# Shaping a minibinder for a Campylobacterales phosphatase

The site on this target, a serine/threonine specific protein phosphatases domain-containing protein from Campylobacterales, posed a problem of mixed chemistry. Exposed aromatic and aliphatic side chains lay close to both basic and acidic ones, so a partner had to fit greasy and charged surfaces at once. All structures and binding effects described here were computed, not measured.

Target sequence: MQKHYIIGDIHGEYQKLLALIAKLPKNAKLIFVGDLIDRGLESREIVEYIRENNHQVVRGNHEQFMIEDGQKLIENLLADIEVAMNNVWIFAGGIETLISYGLLEKQEDVYQFVKSIEGIDALQSDIEWMKSLPLYIKMPNPHNLNLPIVISHASIGDFWDLEETNYKHFEFYIMTNRRRPSADAPIFNIYGHTNVNSVVIGKNFVNLDTGCGRGDDGKLSAYCVETKEDFEV

Starting binder, 79 residues: GATLIDLEPMTQDEADDLFFFLRSGLFDSLSDKVPDTENVEFVGLTTYEDDGIDYGLIHLRNKITGNDYYLRVPLREPN

Folding the sequences together gives this model.
């Protein structure tokens, strides 16, 4: 009876997340495709909401950026070493996430890091939580028992076999690949990462990244596995 | 030695993917431009603006020879 609702990239839009959830059944089982953070202003709130409600999440490339660059940033702040603004995370949209933790402030047009012990502890805690996130979630397909559902941040259907043969490339492609899976891919792949104007439902895939966090025209989307219906706000 | 390599213009999304790829130690796509990629490591990333164009500048180093490679990426808007 409980149905599974897969939710696309959020990118810091916590109010849109709450609005989307309000459209779903109270007992909906939520699964997130990652990219919870960056660009939008409410990244910390989203991470803590999802963690506190114990929803399932796969790791997106923006979570990996925070894991890698955020750890170094924490070390430098604690050691009173100057933190540079030139890292992969900030390049990709991490400024707003850092602001949401109270670790970065904008004064006029100048950004300054803030040594907030509370913010550092929160960021460290959320990095550790992000390290625990799986790269994918596999579940039975109620519509085709021979084509399992795989929920991942990026499209992985064309590279599904790499998990056994080249794990390093598998790990990278599952967070970054932007090509739709071919018709003969061995999974039904539900993913985000690649921006589309509206939910795309194909024969063996669903793309849920409808531009949330990319300005006023961006939407946050969900897909119900059992009913094949999509939702947006 | 130091070599500057100019790459074709990329969108922000394409550049994010490239930088993450290289930060992850995956240099296969550079074999035509950077020799001996099996001994290459990612050193850093710098960004700057020049004449109205935003650039990414990726610093790689061959850990055996000590040679430095700077990949310069002009950023462009999506089509």
């Amino acid at each position: 009876m409980q149905k599974h609702y897969i939710i696309g990239d959020i990118h810091g839009e916590y109010q849109k997340l709450l609005a989307l959830i309000a459209k779903l059944p109270k007992n909906a089982k939520l699964i997130f495709v990652g990219d919870l953070i960056d660009r939008g202003l409410e990244s910390r709130e989203i991470v803590e909401y999802i963690r506190e409600n114990n929803h399932q999440v796969v790791r997106g490339n923006h979570e990996q950026f925070m894991i890698e660059d955020g750890q170094k940033l924490i070390e430098n702040l604690l050691a009173d070493i100057e933190v540079a603004m030139n890292n992969v995370w900030i390049f990709a949209g991490g400024i707003e996430t850092l602001i949401s933790y109270g670790l970065l402030e904008k004064q006029e047009d100048v950004y300054q890091f803030v040594k907030s012990i509370e913010g550092i502890d929160a960021l460290q805690s959320d990095i550790e939580w992000m390290k625990s996130l799986p790269l994918y979630i596999k579940m039975p397909n109620p519509h085709n028992l021979n084509l399992p559902i795989v929920i991942s941040h990026a499209s992985i259907g064309d590279f599904w076999d790499l998990e056994e043969t080249n794990y390093k490339h598998f790990e990278f492609y599952i967070m970054t690949n932007r090509r739709r899976p071919s018709a003969d891919a061995p999974i039904f792949n539900i993913y985000g990462h690649t921006n589309v104007n509206s939910v795309v439902i194909g024969k063996n895939f669903v793309n849920l990244d409808t531009g949330c966090g990319r300005g006023d025209d961006g939407k946050l989307s969900a897909y119900c596995v059992e009913t094949k219906e999509d939702f947006e706000v | 030695g130091a070599t500057l390599i100019d790459l074709e213009p990329m969108t922000q999304d394409e550049a994010d993917d490239l930088f993450f790829f290289l930060r992850s130690g995956l240099f296969d796509s550079l074999s035509d431009k950077v020799p001996d990629t099996e001994n290459v490591e990612f050193v850093g990333l710098t960004t700057y603006e020049d004449d109205g164009i935003d650039y990414g500048l990726i610093h790689l180093r061959n850990k055996i020879t000590g040679n430095d490679y700077y990949l310069r990426v002009p950023l462009r808007e999506p089509n």

The binder met the target mainly through its first helix, assisted by its second strand and some loop residues. Each mutant was built on the best design so far, called the parent, and compared with it. All replacements were in the binder.

## 1. A15S

With A15S, predicted binding suffered. A15, in the first helix, had only grazed the target's F91, and the mutant could not be placed on the target with confidence. A hydroxyl may have been unwelcome beside that aromatic ring, though so slight a contact explained little. The starting design remained the parent.

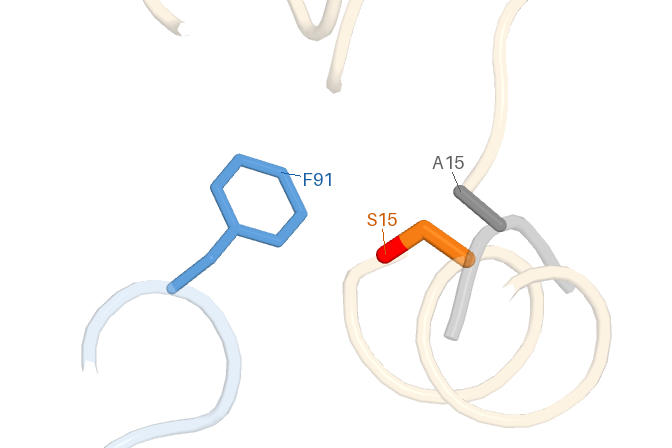
A15S beside the target's F91, with the old side chain in gray, the new one in orange and the target in blue. Here and below, any dashes link polar atoms that lie close in one sampled model; the discussion ignores those that don't recur across predictions.

## 2. D17Y + L75W

When D17Y + L75W was made, modelled binding went down. D17, in the first helix, had formed a salt bridge with the target's R178, while the loop residue L75 had rested on the target's F91. No reliable pose emerged, and the pair was dropped. Either the lost charge or the added bulk could have been responsible.

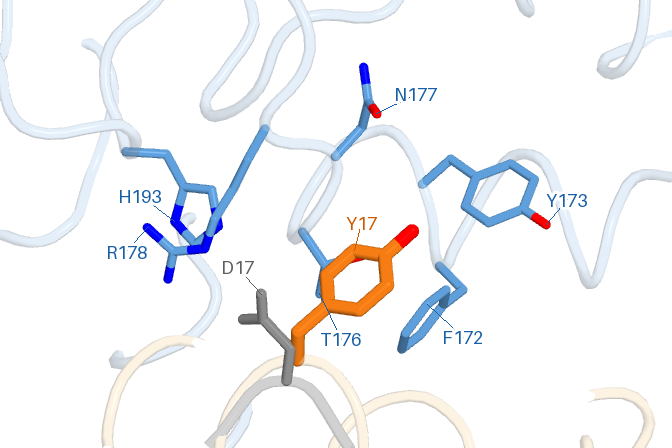
D17Y laid onto the parent's pose, among target residues F172, Y173, T176, N177, R178 and H193.

## 3. F20N

In the predictions, F20N appeared to compromise binding. F20 had reached from the first helix into a pocket lined by the target's N61, Q64, F65, F172, M175 and T176. The mutant had no dependable pose and was set aside. A polar amide was probably a poor way to cover the pocket's nonpolar surfaces.

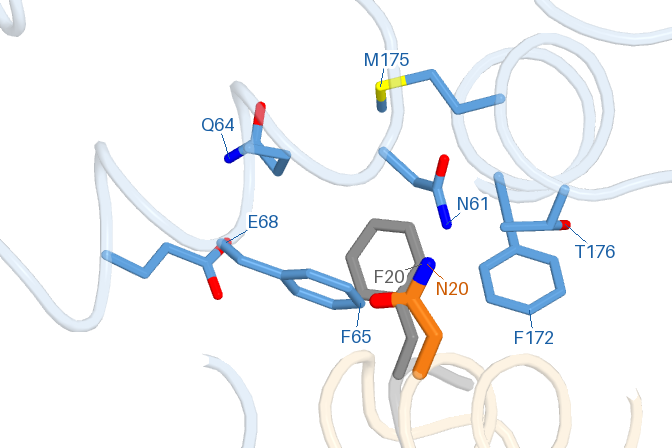
F20N with target residues N61, Q64, F65, E68, F172, M175 and T176.

## 4. F21E

As for F21E, predicted binding improved greatly. This first-helix position lay against the target's F172 before and after. New contacts appeared elsewhere: binder D16 formed a salt bridge with target R39, binder F19 reached target V88, and binder T47 made a backbone hydrogen bond to target N86. Glutamate's methylenes may have preserved the ring contact while its slimmer, charged end let the helix sit better. F21E was carried forward.

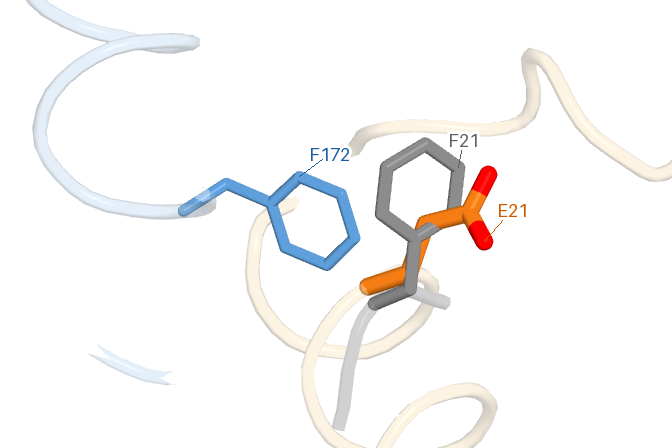
F21E next to the target's F172.

## 5. D16E

When D16E was made in the first helix, computed binding stayed about the same. Both acids paired with the target's R39 and touched its A92, and the longer glutamate also reached its F91. Meanwhile, binder D17, F42 and L45 lost contact with target H193, V88 and F91, respectively. Gains and losses may have cancelled, and the parent kept D16.

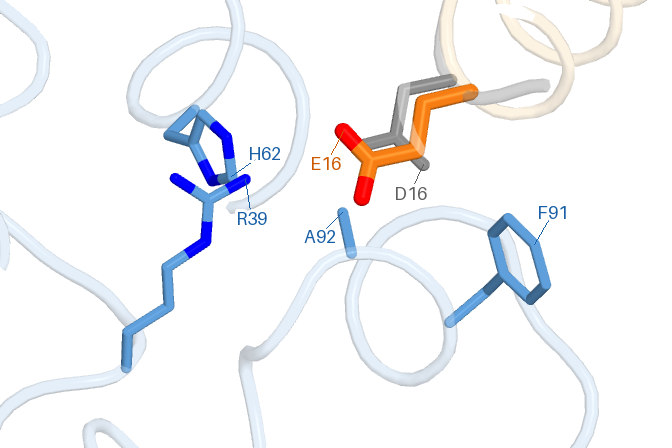
D16E with target residues R39, H62, F91 and A92.

## 6. F19L

By the calculations, F19L appeared to boost binding. Leucine at this first-helix position sat against the target's V88 and F91, just as phenylalanine had, so the contacts did not explain the gain. A smaller hydrophobic side chain, well suited to helices, may simply have fitted more comfortably. F19L joined F21E in the parent.

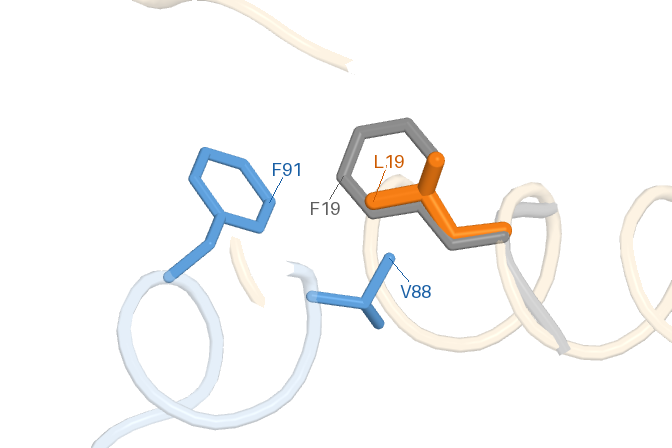
F19L against the target's V88 and F91.

## 7. E21D

With E21D, predicted binding suffered badly. The shorter acid left the target's F172 and hydrogen-bonded to its T176. Binder S24 picked up contact with F172, but binder F20 lost it, and binder L26 came away from the target's K168. Since the charge was unchanged, glutamate's reach or greater helix propensity probably mattered. The parent kept E21.

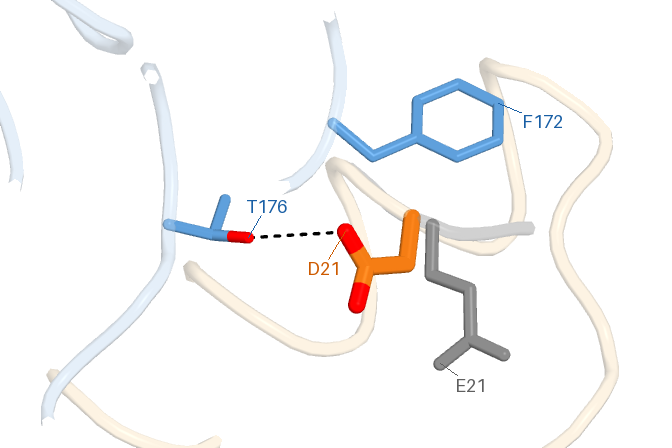
E21D with the target's F172 and T176.

## 8. L75V

When L75V was made, modelled binding more or less stayed put. Valine in this loop still touched the target's F91, suggesting that a smaller aliphatic group sufficed there. With no clear advantage, the replacement was not retained.

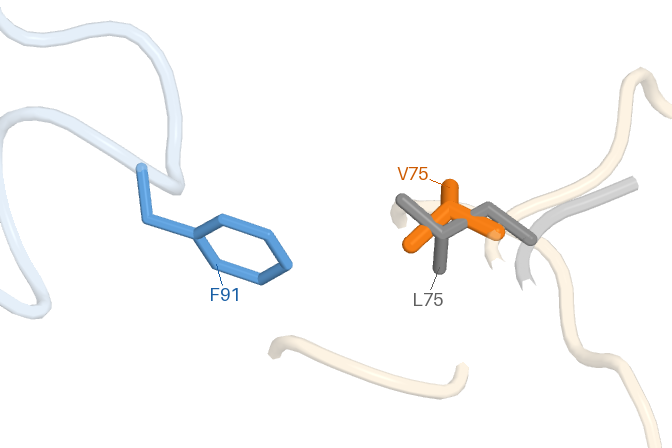
L75V beside the target's F91.

## 9. Q12R + R23D

In the predictions, Q12R + R23D appeared to compromise binding severely. Both positions lay in the first helix. Q12 had leaned on the target's F91 and hydrogen-bonded to its backbone, while R23 had formed salt bridges with the target's E68 and D69 and touched its V88. The mutant had no trustworthy pose and was discarded. Aspartate facing those acids would plausibly have been repelled, but the effect of Q12R could not be separated out.

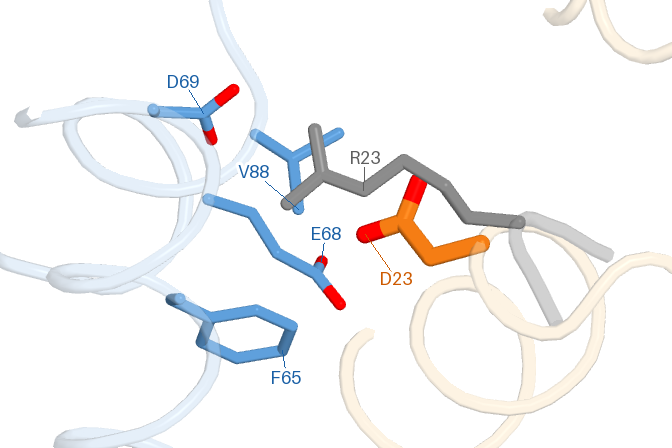
R23D laid onto the parent's pose, near target residues F65, E68, D69 and V88.

## 10. E21I + T46Y

As for E21I + T46Y, computed binding suffered heavily. Isoleucine kept the contact with the target's F172. In the second strand, T46 had just brushed the target's N86, and tyrosine found no stable partner. Binder D28 also lost its hydrogen bond to target H169. The result was consistent with position 21 needing more than hydrophobic contact, although the tyrosine could equally have done the damage. Neither replacement was kept.

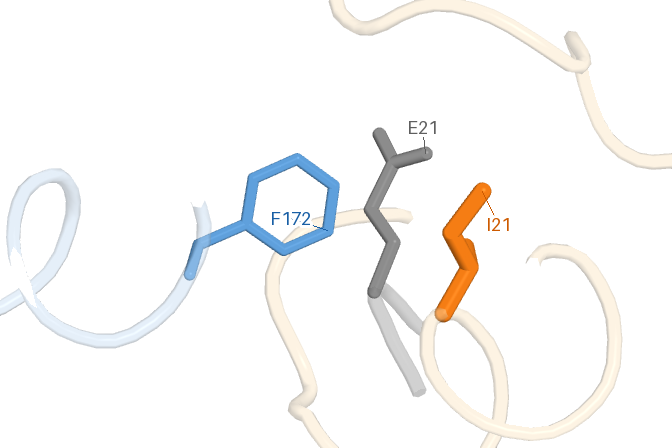
E21I next to the target's F172.

## 11. R23M

When R23M was made, predicted binding hardly moved. Methionine gave up the salt bridges with the target's E68 and D69 and lay against its F65, E68 and V88. Nonpolar packing seemingly made up for the lost charge pairing. The parent kept R23.

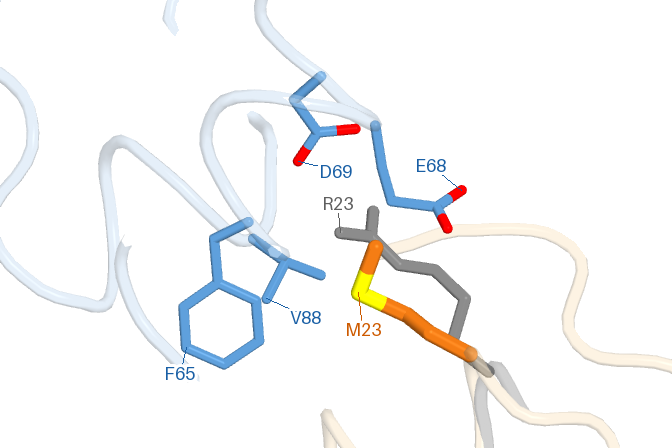
R23M with target residues F65, E68, D69 and V88.

## 12. L19A + F42D

By the calculations, L19A + F42D appeared to weaken binding sharply. Alanine still touched the target's V88 but fell short of its F91. In the second strand, aspartate lost the contact F42 had made with V88, and binder D17 lost its hydrogen bond to target H193. Uncovering the hydrophobic patch was a likely cause, with each replacement's share unknown. The parent was unchanged.

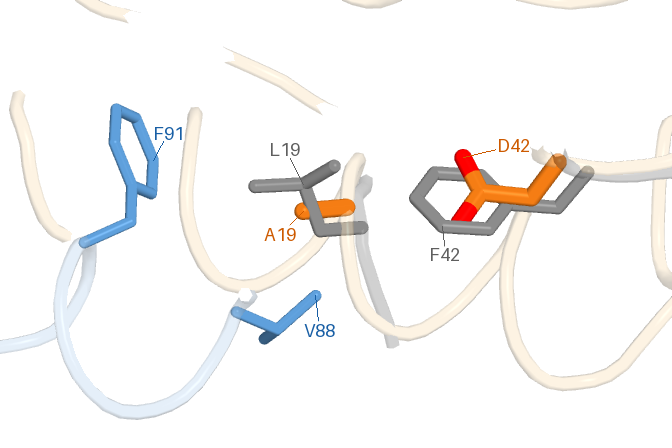
L19A + F42D with the target's V88 and F91.

## 13. D17G

With D17G, modelled binding suffered greatly. D17 had formed a salt bridge with the target's R178, hydrogen-bonded to its H193 and rested on its T176. Glycine only skimmed the target's F172 and T176, and a backbone hydrogen bond gained between binder S24 and target K168 did not compensate. The replacement probably removed a polar anchor and may also have loosened the helix. D17 stayed.

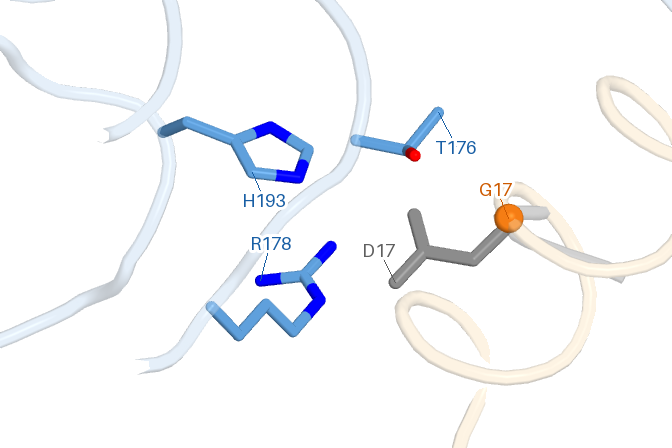
D17G with target residues T176, R178 and H193.

## 14. F20V

When F20V was made, predicted binding stayed roughly level. Valine reached only F65 and T176 in the target's pocket, while binder D16 gained contact with F65. Alongside F20N, which was tried on an earlier parent, this suggested that nonpolar character mattered more here than filling the pocket. The parent kept F20.

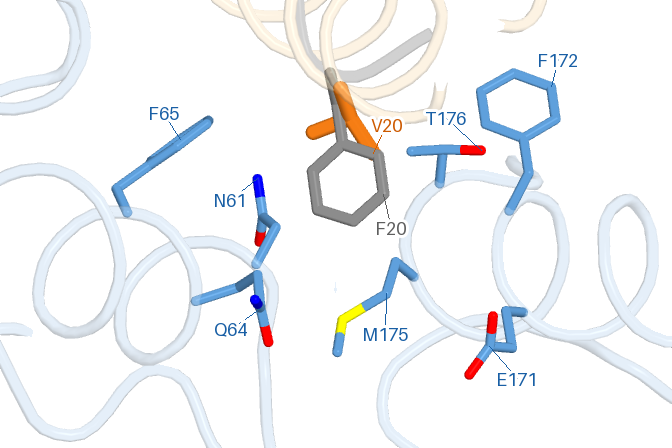
F20V with target residues N61, Q64, F65, E171, F172, M175 and T176.

## 15. L26Y

In the predictions, L26Y appeared to compromise binding. Tyrosine in this loop preserved leucine's contacts with the target's K168, H169 and F172, and added hydrogen bonds to the backbone of K168 and H169. Binder D28, however, lost its own hydrogen bond to H169. The new bonds may not have repaid that loss and the cost of accommodating a ring, and L26 stayed.

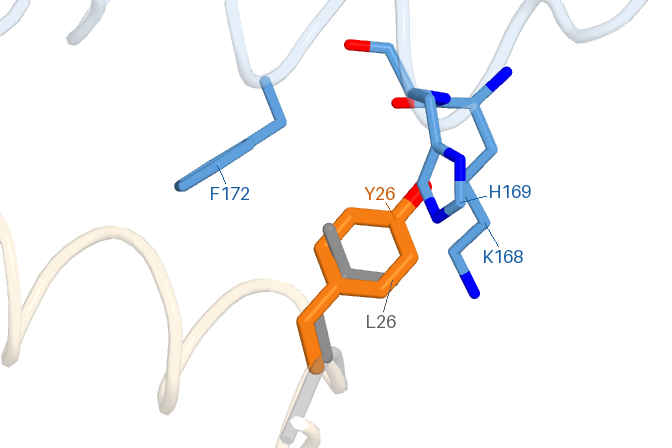
L26Y with target residues K168, H169 and F172.

## 16. D16E + G56V

As for D16E + G56V, predicted binding improved. In this parent, D16 touched only the target's A92. Glutamate added a salt bridge with the target's R39, a hydrogen bond to its H62 and contact with its F91. In the third strand, valine reached F91 where glycine had made no lasting contact, and binder L45 shifted from F91 to the target's N87. D16E alone had been neutral, but on a different parent, so neither replacement could take sole credit. Both were kept.

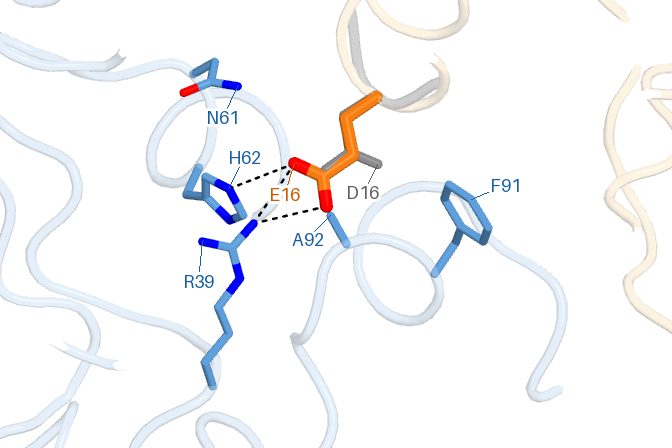
D16E with target residues R39, N61, H62, F91 and A92.

## The best design and what the target favored

The best design carried D16E + F19L + F21E + G56V. It had a confidently modelled interface and was predicted to bind far better than the start.

Final sequence: GATLIDLEPMTQDEAEDLLFELRSGLFDSLSDKVPDTENVEFVGLTTYEDDGIDYVLIHLRNKITGNDYYLRVPLREPN

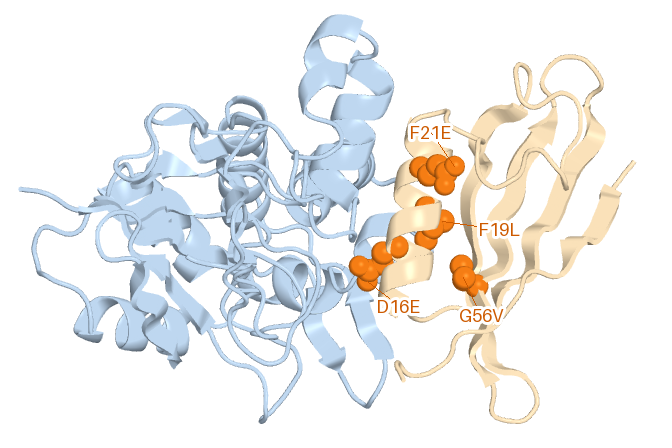
The whole final complex, with the target in pale blue, the binder in pale orange and side chains that differ from the start as orange spheres.

The predictions favored hydrophobic cover over the target's V88 and F91, supplied by binder residues including A15, L19, F42, L45, V56 and L75. Leucine outperformed phenylalanine at 19, and valine sufficed at 75. They also favored acids along the first helix, with binder D13, E16 and D17 facing the target's cluster of R39, R178 and R214. The evidence was strongest for D17, while D13 was never varied.

Around the target's F172, the preferred binder had a nonpolar residue at 20, glutamate at 21 and leucine at 26. Position 23 accepted arginine or methionine.

The predictions argued against serine at 15, glycine at 17, asparagine at 20, phenylalanine or aspartate at 21, and tyrosine at 26. Bulky aromatics at 17 and 75, alanine at 19 and aspartate at 23 or 42 also looked risky, although each was seen only alongside another replacement.